How does a protein grip a patch of helix built from glycines and alanines, which offer little to hold, mixed with amides and charged groups that are costly to take out of water? That is the problem posed by this site on a DUF2267 domain-containing protein from Halobacteria.

The target sequence is: MDYDTFVGEVQNRARLPSREDALRATRITLEPLGRRVDEGVAGNLAAQLPEEIGRFLAEDDATESFEWDGFVDRVVEAGEYGPEDDRGEAVHHARVVLDVVDDAVTTGAIEDLRDQIAPADDWNELFALVDQEEKPVEGEQRSE

The starting binder, a nanobody, is: EVQLVESGGGLVQAGGSLRLSCVASGIDLEDSFMAWYRQPPGNERDWVATIYDDITEYADSVKGRFTVSRDNAKNTLYLQMNSLEPEDTATYYCWDYLNQIWGQGTLVTVSS

Backbone model:
Amino acid sequence: MDYDTFVGEVQNRARLPSREDALRATRITLEPLGRRVDEGVAGNLAAQLPEEIGRFLAEDDATESFEWDGFVDRVVEAGEYGPEDDRGEAVHHARVVLDVVDDAVTTGAIEDLRDQIAPADDWNELFALVDQEEKPVEGEQRSE
Amino acid sequence: EVQLVESGGGLVQAGGSLRLSCVASGIDLEDSFMAWYRQPPGNERDWVATIYDDITEYADSVKGRFTVSRDNAKNTLYLQMNSLEPEDTATYYCWDYLNQIWGQGTLVTVSS
Repeated sequence: MDYDTFVGEVQNRARLPSREDALRATRITLEPLGRRVDEGVAGNLAAQLPEEIGRFLAEDDATESFEWDGFVDRVVEAGEYGPEDDRGEAVHHARVVLDVVDDAVTTGAIEDLRDQIAPADDWNELFALVDQEEKPVEGEQRSE
Repeated sequence: EVQLVESGGGLVQAGGSLRLSCVASGIDLEDSFMAWYRQPPGNERDWVATIYDDITEYADSVKGRFTVSRDNAKNTLYLQMNSLEPEDTATYYCWDYLNQIWGQGTLVTVSS
């Protein structure tokens, strides 16, 4: 998946008003994930994403130990969310970003990410759209 | 200064094999997340394989035909390419994740 397609899919699925907003949603989701997982998981995702997108995972090689609520806090803090749409909107955007990442990378890359974080209880929230019962066939174009 | 230098490309017949090398300086490959990419003529650069801590991943198009490995004593990354097809014709690059460094590339041409 190329850069323009990735950003366009995030914008479309999250119903964001601009490509800048879609890129911001992508950045604020992937940067804290890159700090939460080890280099092997982050690197393998980054290698399969467009270079401009994968770079967000490589922003810092230091790791942090936060769980789902700490992740959402980081997304909310980095985003431009209003008081009434803070956590719900942040979670929705993060889910959309992960859904587009799932389309862009191998199943093994997503499973490695999930295996590293999902043993902690609420991380399954991040994969809600990835885990949808009905998904488009892999390799088919879903948007124009 | 960090440098990656690929070599071992050339012309090969379909069904043949080649081994590419990527010699690194300025980094220690033993501790590095490394990848191979390829750029077919007139197309975008595609991910081929990754290696980190002896864990490897492959693109579906090369799985079972290509093998990534490294020799830590020579600080060299390898890509063994077997059962080559004309569609494998590309410039092959090695990549270091942490430093975001590319090699210069080595051309592989597979004739039918």

Residues are numbered sequentially along each chain, not by an antibody scheme. All structures here are computed, and every verdict on binding is a prediction from a modeled interface, not a measurement.

The site centers on the target's helical stretch from E39 to Q48, with L57, A58, T106 and D112 nearby. The nanobody meets it with its three binding loops, CDR1 to CDR3, and some framework residues. Each mutant is built on and compared with the template, the best design so far.

## Two aromatic rings

What happens with F to Y at position 33 and Y to R at position 97? The binder's F33, in CDR1, lies against the target's E39, G40, G43 and N44. Its Y97, in CDR3, covers the target's E39, G43, A46 and A58 and hydrogen-bonds to the backbone of L57.

The mutant ranks far worse, and no reliable binding arrangement emerges. Both replacements add polarity over a surface rich in small residues, a plausible cause, but their effects cannot be separated.

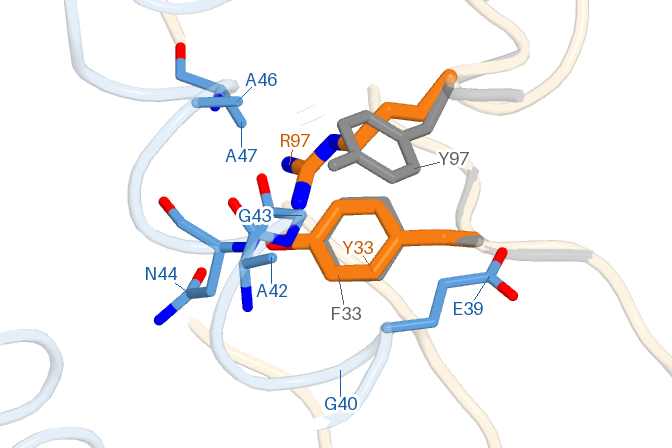
F to Y at 33 and Y to R at 97, overlaid on the template's pose near target E39, G43 and A46, with old side chains gray, new ones orange and target residues blue. Here and below, any dashes link polar atoms that lie close in one sampled model; the text counts only contacts that most of the models share.

## Lysine at 98

How does L to K at position 98 fare? The binder's L98, in CDR3, rests against the target's E39.

The replacement is predicted to be beneficial, and this mutant becomes the template. K98 only grazes the target's E39 and D61. Both are acidic, so the gain may come from electrostatic attraction, which can act without close contact.

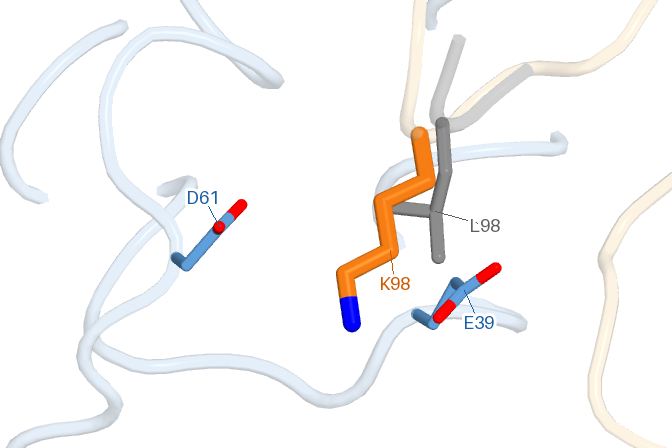
L to K at 98, with target E39 and D61.

## Positions 33 and 95

What about F to Q at position 33 with W to L at position 95? In this template, the binder's F33 keeps its earlier neighbors and also makes a backbone hydrogen bond to the target's E39. W95, in CDR3, lies over the target's A46 and A47.

The predicted effect is strongly negative, leaving the binder's placement uncertain. Removing two rings probably sacrifices nonpolar contact with the helix, though either replacement could be responsible.

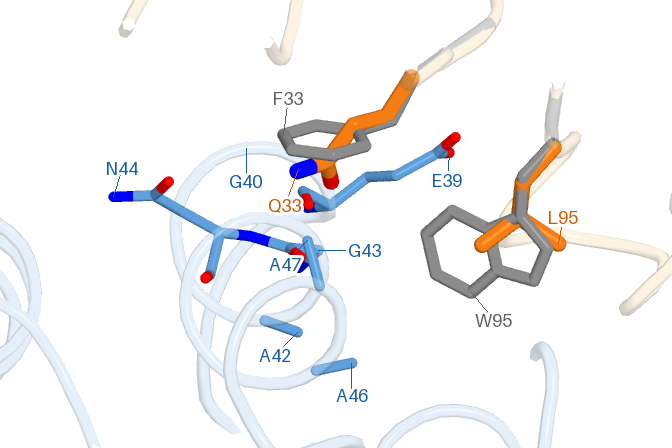
F to Q at 33 and W to L at 95, overlaid on the template's pose near target G43, A46 and A47.

## Asparagine at 98

How does K to N at position 98 compare? The lysine has only glancing contact with the target's E39 and D61.

This mutant is predicted to bind worse, so K98 stays. N98 does form a hydrogen bond to the target's E39, but it is uncharged. Beside these acids, a positive charge seems worth more than a neutral hydrogen bond.

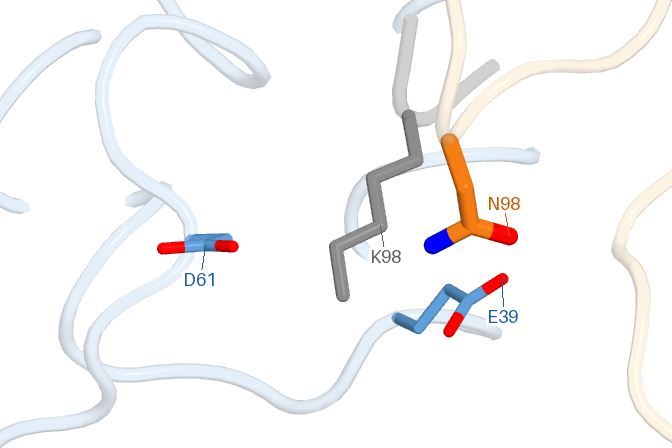
K to N at 98, with target E39 and D61.

## Asparagine at 97

What does Y to N at position 97 do? The tyrosine now spans the target's E39, A42, G43, A46 and A58, with hydrogen bonds to the backbone of L57 and A58.

The replacement is predicted to be highly deleterious, and the complex cannot be modeled with confidence. Asparagine can hydrogen-bond, but it is probably too short to cover the alanines and reach that backbone.

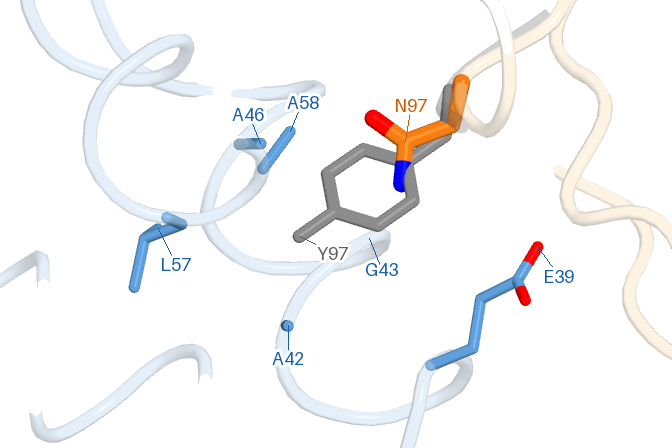
Y to N at 97, overlaid on the template's pose near target A42, A46, L57 and A58.

## Neighbors in CDR1

What follows from S to I at position 32 with F to Y at position 33? The binder's S32 just brushes the target's E39, while F33 lies along E39, G40, G43 and N44.

The pair ranks much worse, with no dependable docking position. Both side chains grow and may crowd the helix, but this mutant cannot show which matters.

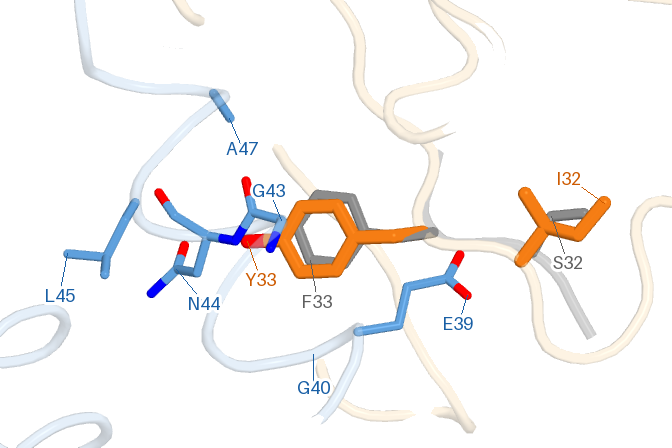
S to I at 32 and F to Y at 33, overlaid on the template's pose near target E39, G40 and N44.

## Leucine at 55

Does I to L at position 55 make a difference? The binder's I55, in CDR2, has no consistent contact with the target.

The replacement is predicted to be neutral and is not kept. L55 also stays clear of the target, as might be expected when one isomer replaces another outside the interface. The binder's E57 gains a hydrogen bond to the target's T106, without evident benefit.

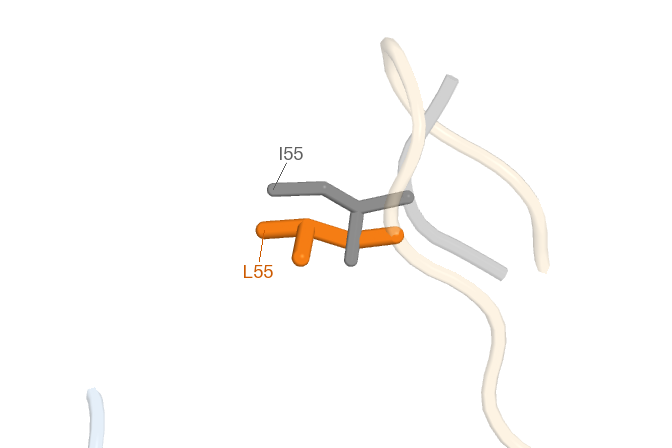
I to L at 55, with no target residue close enough to draw.

## Neighbors in CDR3

How do Y to R at position 97 and K to V at position 98 fare together? The binder's Y97 bridges the target's helix and the backbone of L57 and A58, while K98 skims E39 and D61.

The mutant is predicted to bind far worse, and its orientation on the target is unresolved. The loop retains a positive charge but loses its tyrosine ring, which may be the main cost, although valine could contribute.

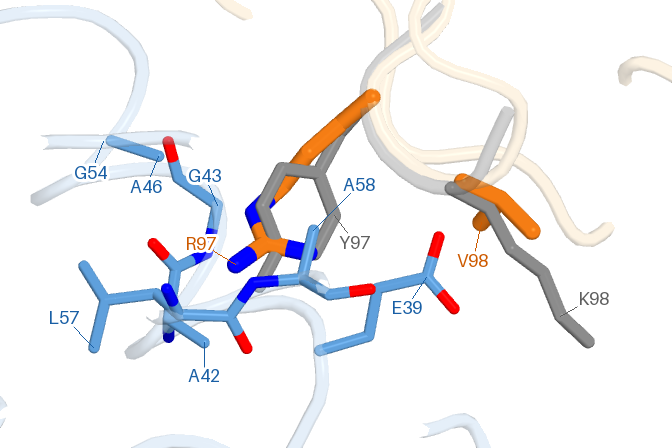
Y to R at 97 and K to V at 98, overlaid on the template's pose near target E39, A46 and A58.

## Positions 33 and 100

What comes of F to R at position 33 with Q to V at position 100? The binder's F33 sits over the target's E39, G40, G43 and N44, and Q100, in CDR3, leans against R55 and A58.

Together they are predicted to be very harmful, yielding no trustworthy model of the complex. Despite the target's nearby E39, a long, charged arginine may be hard to bury against glycines. The valine's share is unknown.

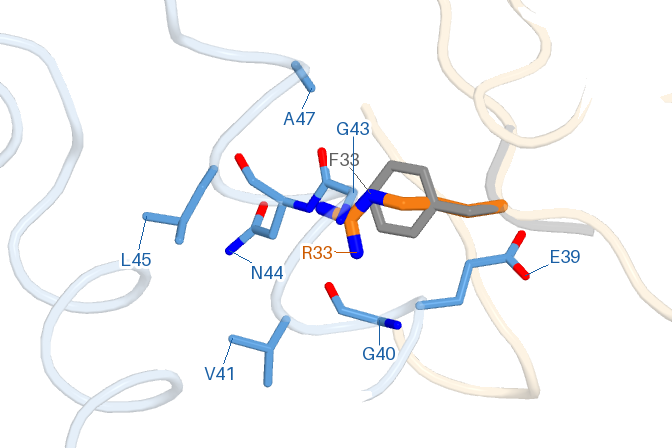
F to R at 33, overlaid on the template's pose near target E39, G40, G43 and N44.

## Positions 57 and 98

What is the effect of E to D at position 57 with K to R at position 98? The binder's E57, in CDR2, sits near the like-charged D112 of the target, and K98 lightly touches E39 and D61.

The predicted effect is positive, and both replacements enter the template. The binder's D57 hydrogen-bonds to the target's N44, Q48 and T106 and nestles against T106, while R98 forms a salt bridge with E39. The shorter acid probably eases repulsion from D112, and arginine's broad charged tip suits a carboxylate. Neither can be credited alone.

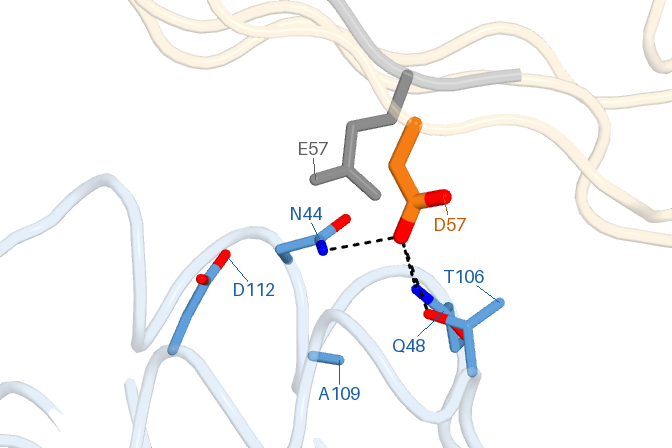
E to D at 57, with target N44, Q48, T106 and D112.

## Glutamine and methionine

How does the binder respond to F to Q at position 33 with Y to M at position 97? F33 still covers the target's G40 and G43, and Y97 lies across A42, A46 and A58, hydrogen-bonding to the backbone of L57.

This mutant ranks far below the template, and its contacts cannot be read reliably. Methionine is nonpolar but lacks a ring and a hydroxyl, while glutamine brings an amide to a largely nonpolar contact. Either could explain the drop.

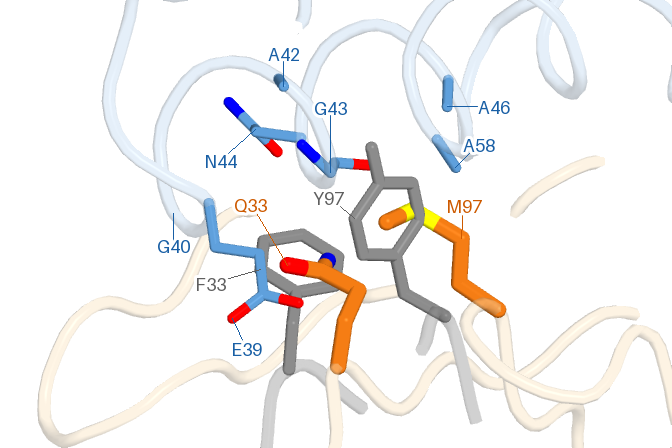
F to Q at 33 and Y to M at 97, with target G40, G43, A46 and A58.

## Tyrosine at 33

What does F to Y at position 33 do by itself? The phenylalanine contacts the target's E39, G40, G43 and N44.

It is predicted to be severely deleterious, with no convincing bound arrangement. The only addition is a hydroxyl, suggesting that this spot has little room for extra length or an unpartnered polar group. This replacement alone could account for the earlier results with Y33.

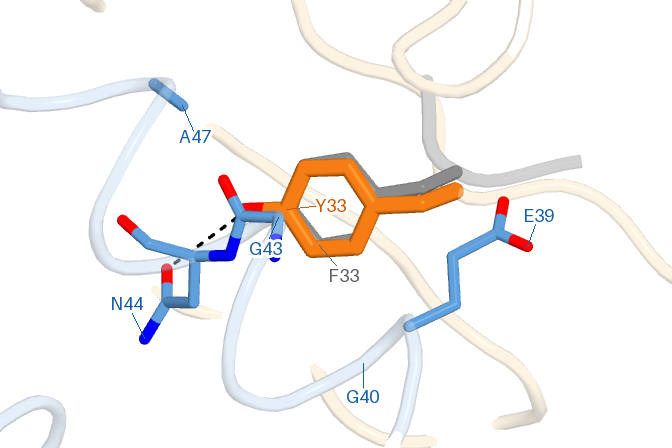
F to Y at 33, with target E39, G40, G43 and N44.

## Threonine at 97

How does Y to T at position 97 turn out? The tyrosine stretches from the target's A42, G43 and A46 to A58 and the backbone of L57.

The mutant is predicted to bind much worse, and where it would sit is unclear. Threonine keeps a hydroxyl but holds it close to the main chain. As with asparagine, the ring's surface and reach are probably what is missing.

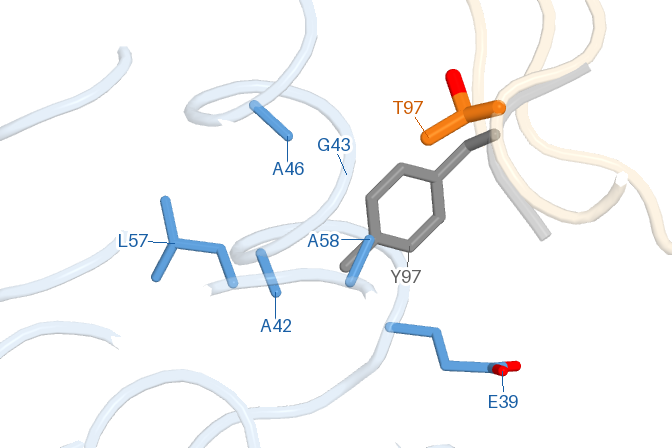
Y to T at 97, with target A42, A46, L57 and A58.

## Valine at 33

What happens with F to V at position 33? The ring lies along the target's E39, G40, G43 and N44, and the residue makes a backbone hydrogen bond to E39.

The replacement is predicted to be very helpful, giving a new template. V33 touches only the target's E39 and G43, but its neighbors adjust. The binder's T50 and Y52 settle against the target's N44, and Y52 trades its contact with E39 for a hydrogen bond to D112. A compact nonpolar side chain seems to let CDR2 fit more snugly.

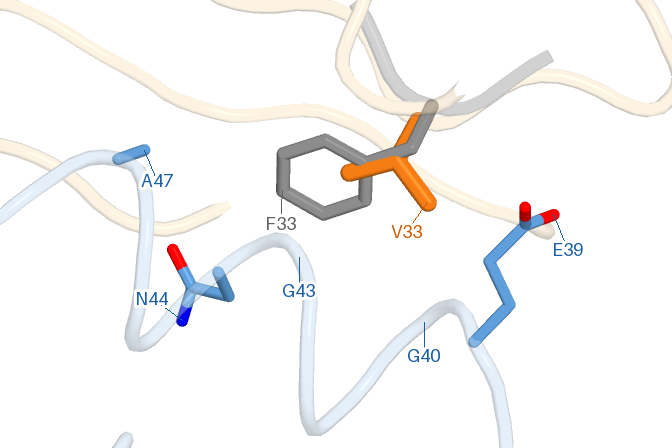
F to V at 33, with target E39, G40, G43 and N44.

## Glutamine at 33

Where does V to Q at position 33 lead? The valine rests against the target's E39 and G43.

The mutant ranks far worse, with no credible placement on the target, so V33 stays. Glutamine is smaller than phenylalanine, but longer than valine and polar. Together with the tyrosine result, this suggests that the position needs nonpolar character as well as modest size.

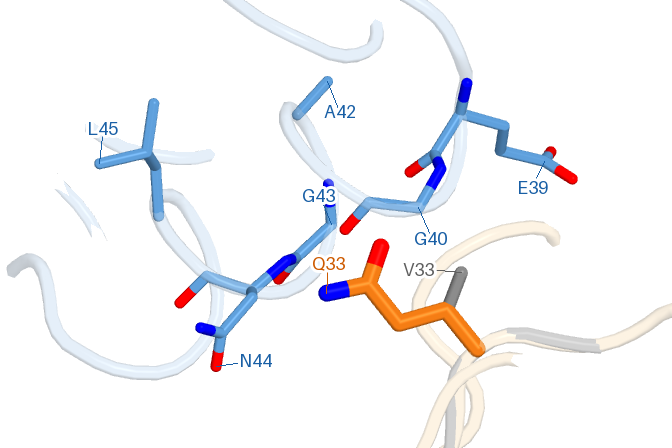
V to Q at 33, overlaid on the template's pose near target E39, G43 and N44.

## Positions 52 and 100

What about Y to E at position 52 with Q to L at position 100? The binder's Y52 lies against the target's G40 and N44 and hydrogen-bonds to D112, while Q100 contacts R55.

The predicted effect is sharply negative, and the binding geometry becomes uncertain. Glutamate removes a ring and would put negative charge near the target's D112 and E39. That is a likely cause, though leucine's role is not isolated.

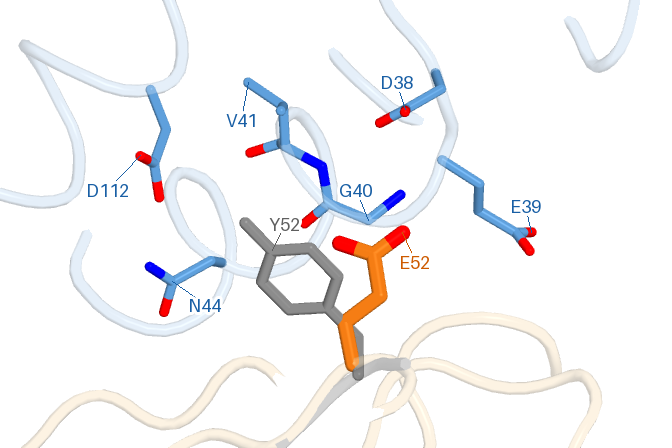
Y to E at 52, overlaid on the template's pose near target E39, G40, N44 and D112.

## What this target wants

The best design carries F to V at position 33, E to D at position 57 and L to R at position 98. It ranks far better than the start, with a confidently modeled interface.

Its sequence is: EVQLVESGGGLVQAGGSLRLSCVASGIDLEDSVMAWYRQPPGNERDWVATIYDDITDYADSVKGRFTVSRDNAKNTLYLQMNSLEPEDTATYYCWDYRNQIWGQGTLVTVSS

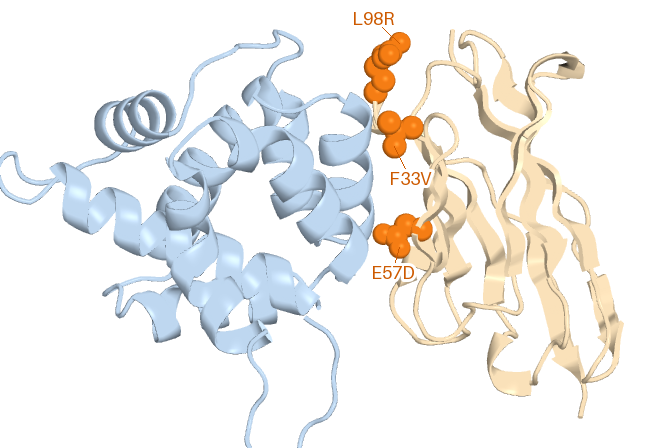
The final complex, with the target pale blue, the binder pale orange and side chains that differ from the start as orange spheres.

The predictions favor a compact nonpolar side chain at binder position 33, facing the target's G43, and tyrosine at 97, covering the alanines and reaching the backbone of L57 and A58. They favor a positive charge at 98 beside the target's E39. Arginine there does best, in company with an aspartate at 57 that bonds to the target's N44, Q48 and T106.

The binder's Y52, W95 and Q100 also carry the modeled interface and are worth keeping, though they are changed only in combinations. Its Y37, W47 and T50, never varied, hold the target around N44, A47 and Q48.

The predictions argue against long or polar side chains at 33, short ones at 97 and, less certainly, an acid at 52.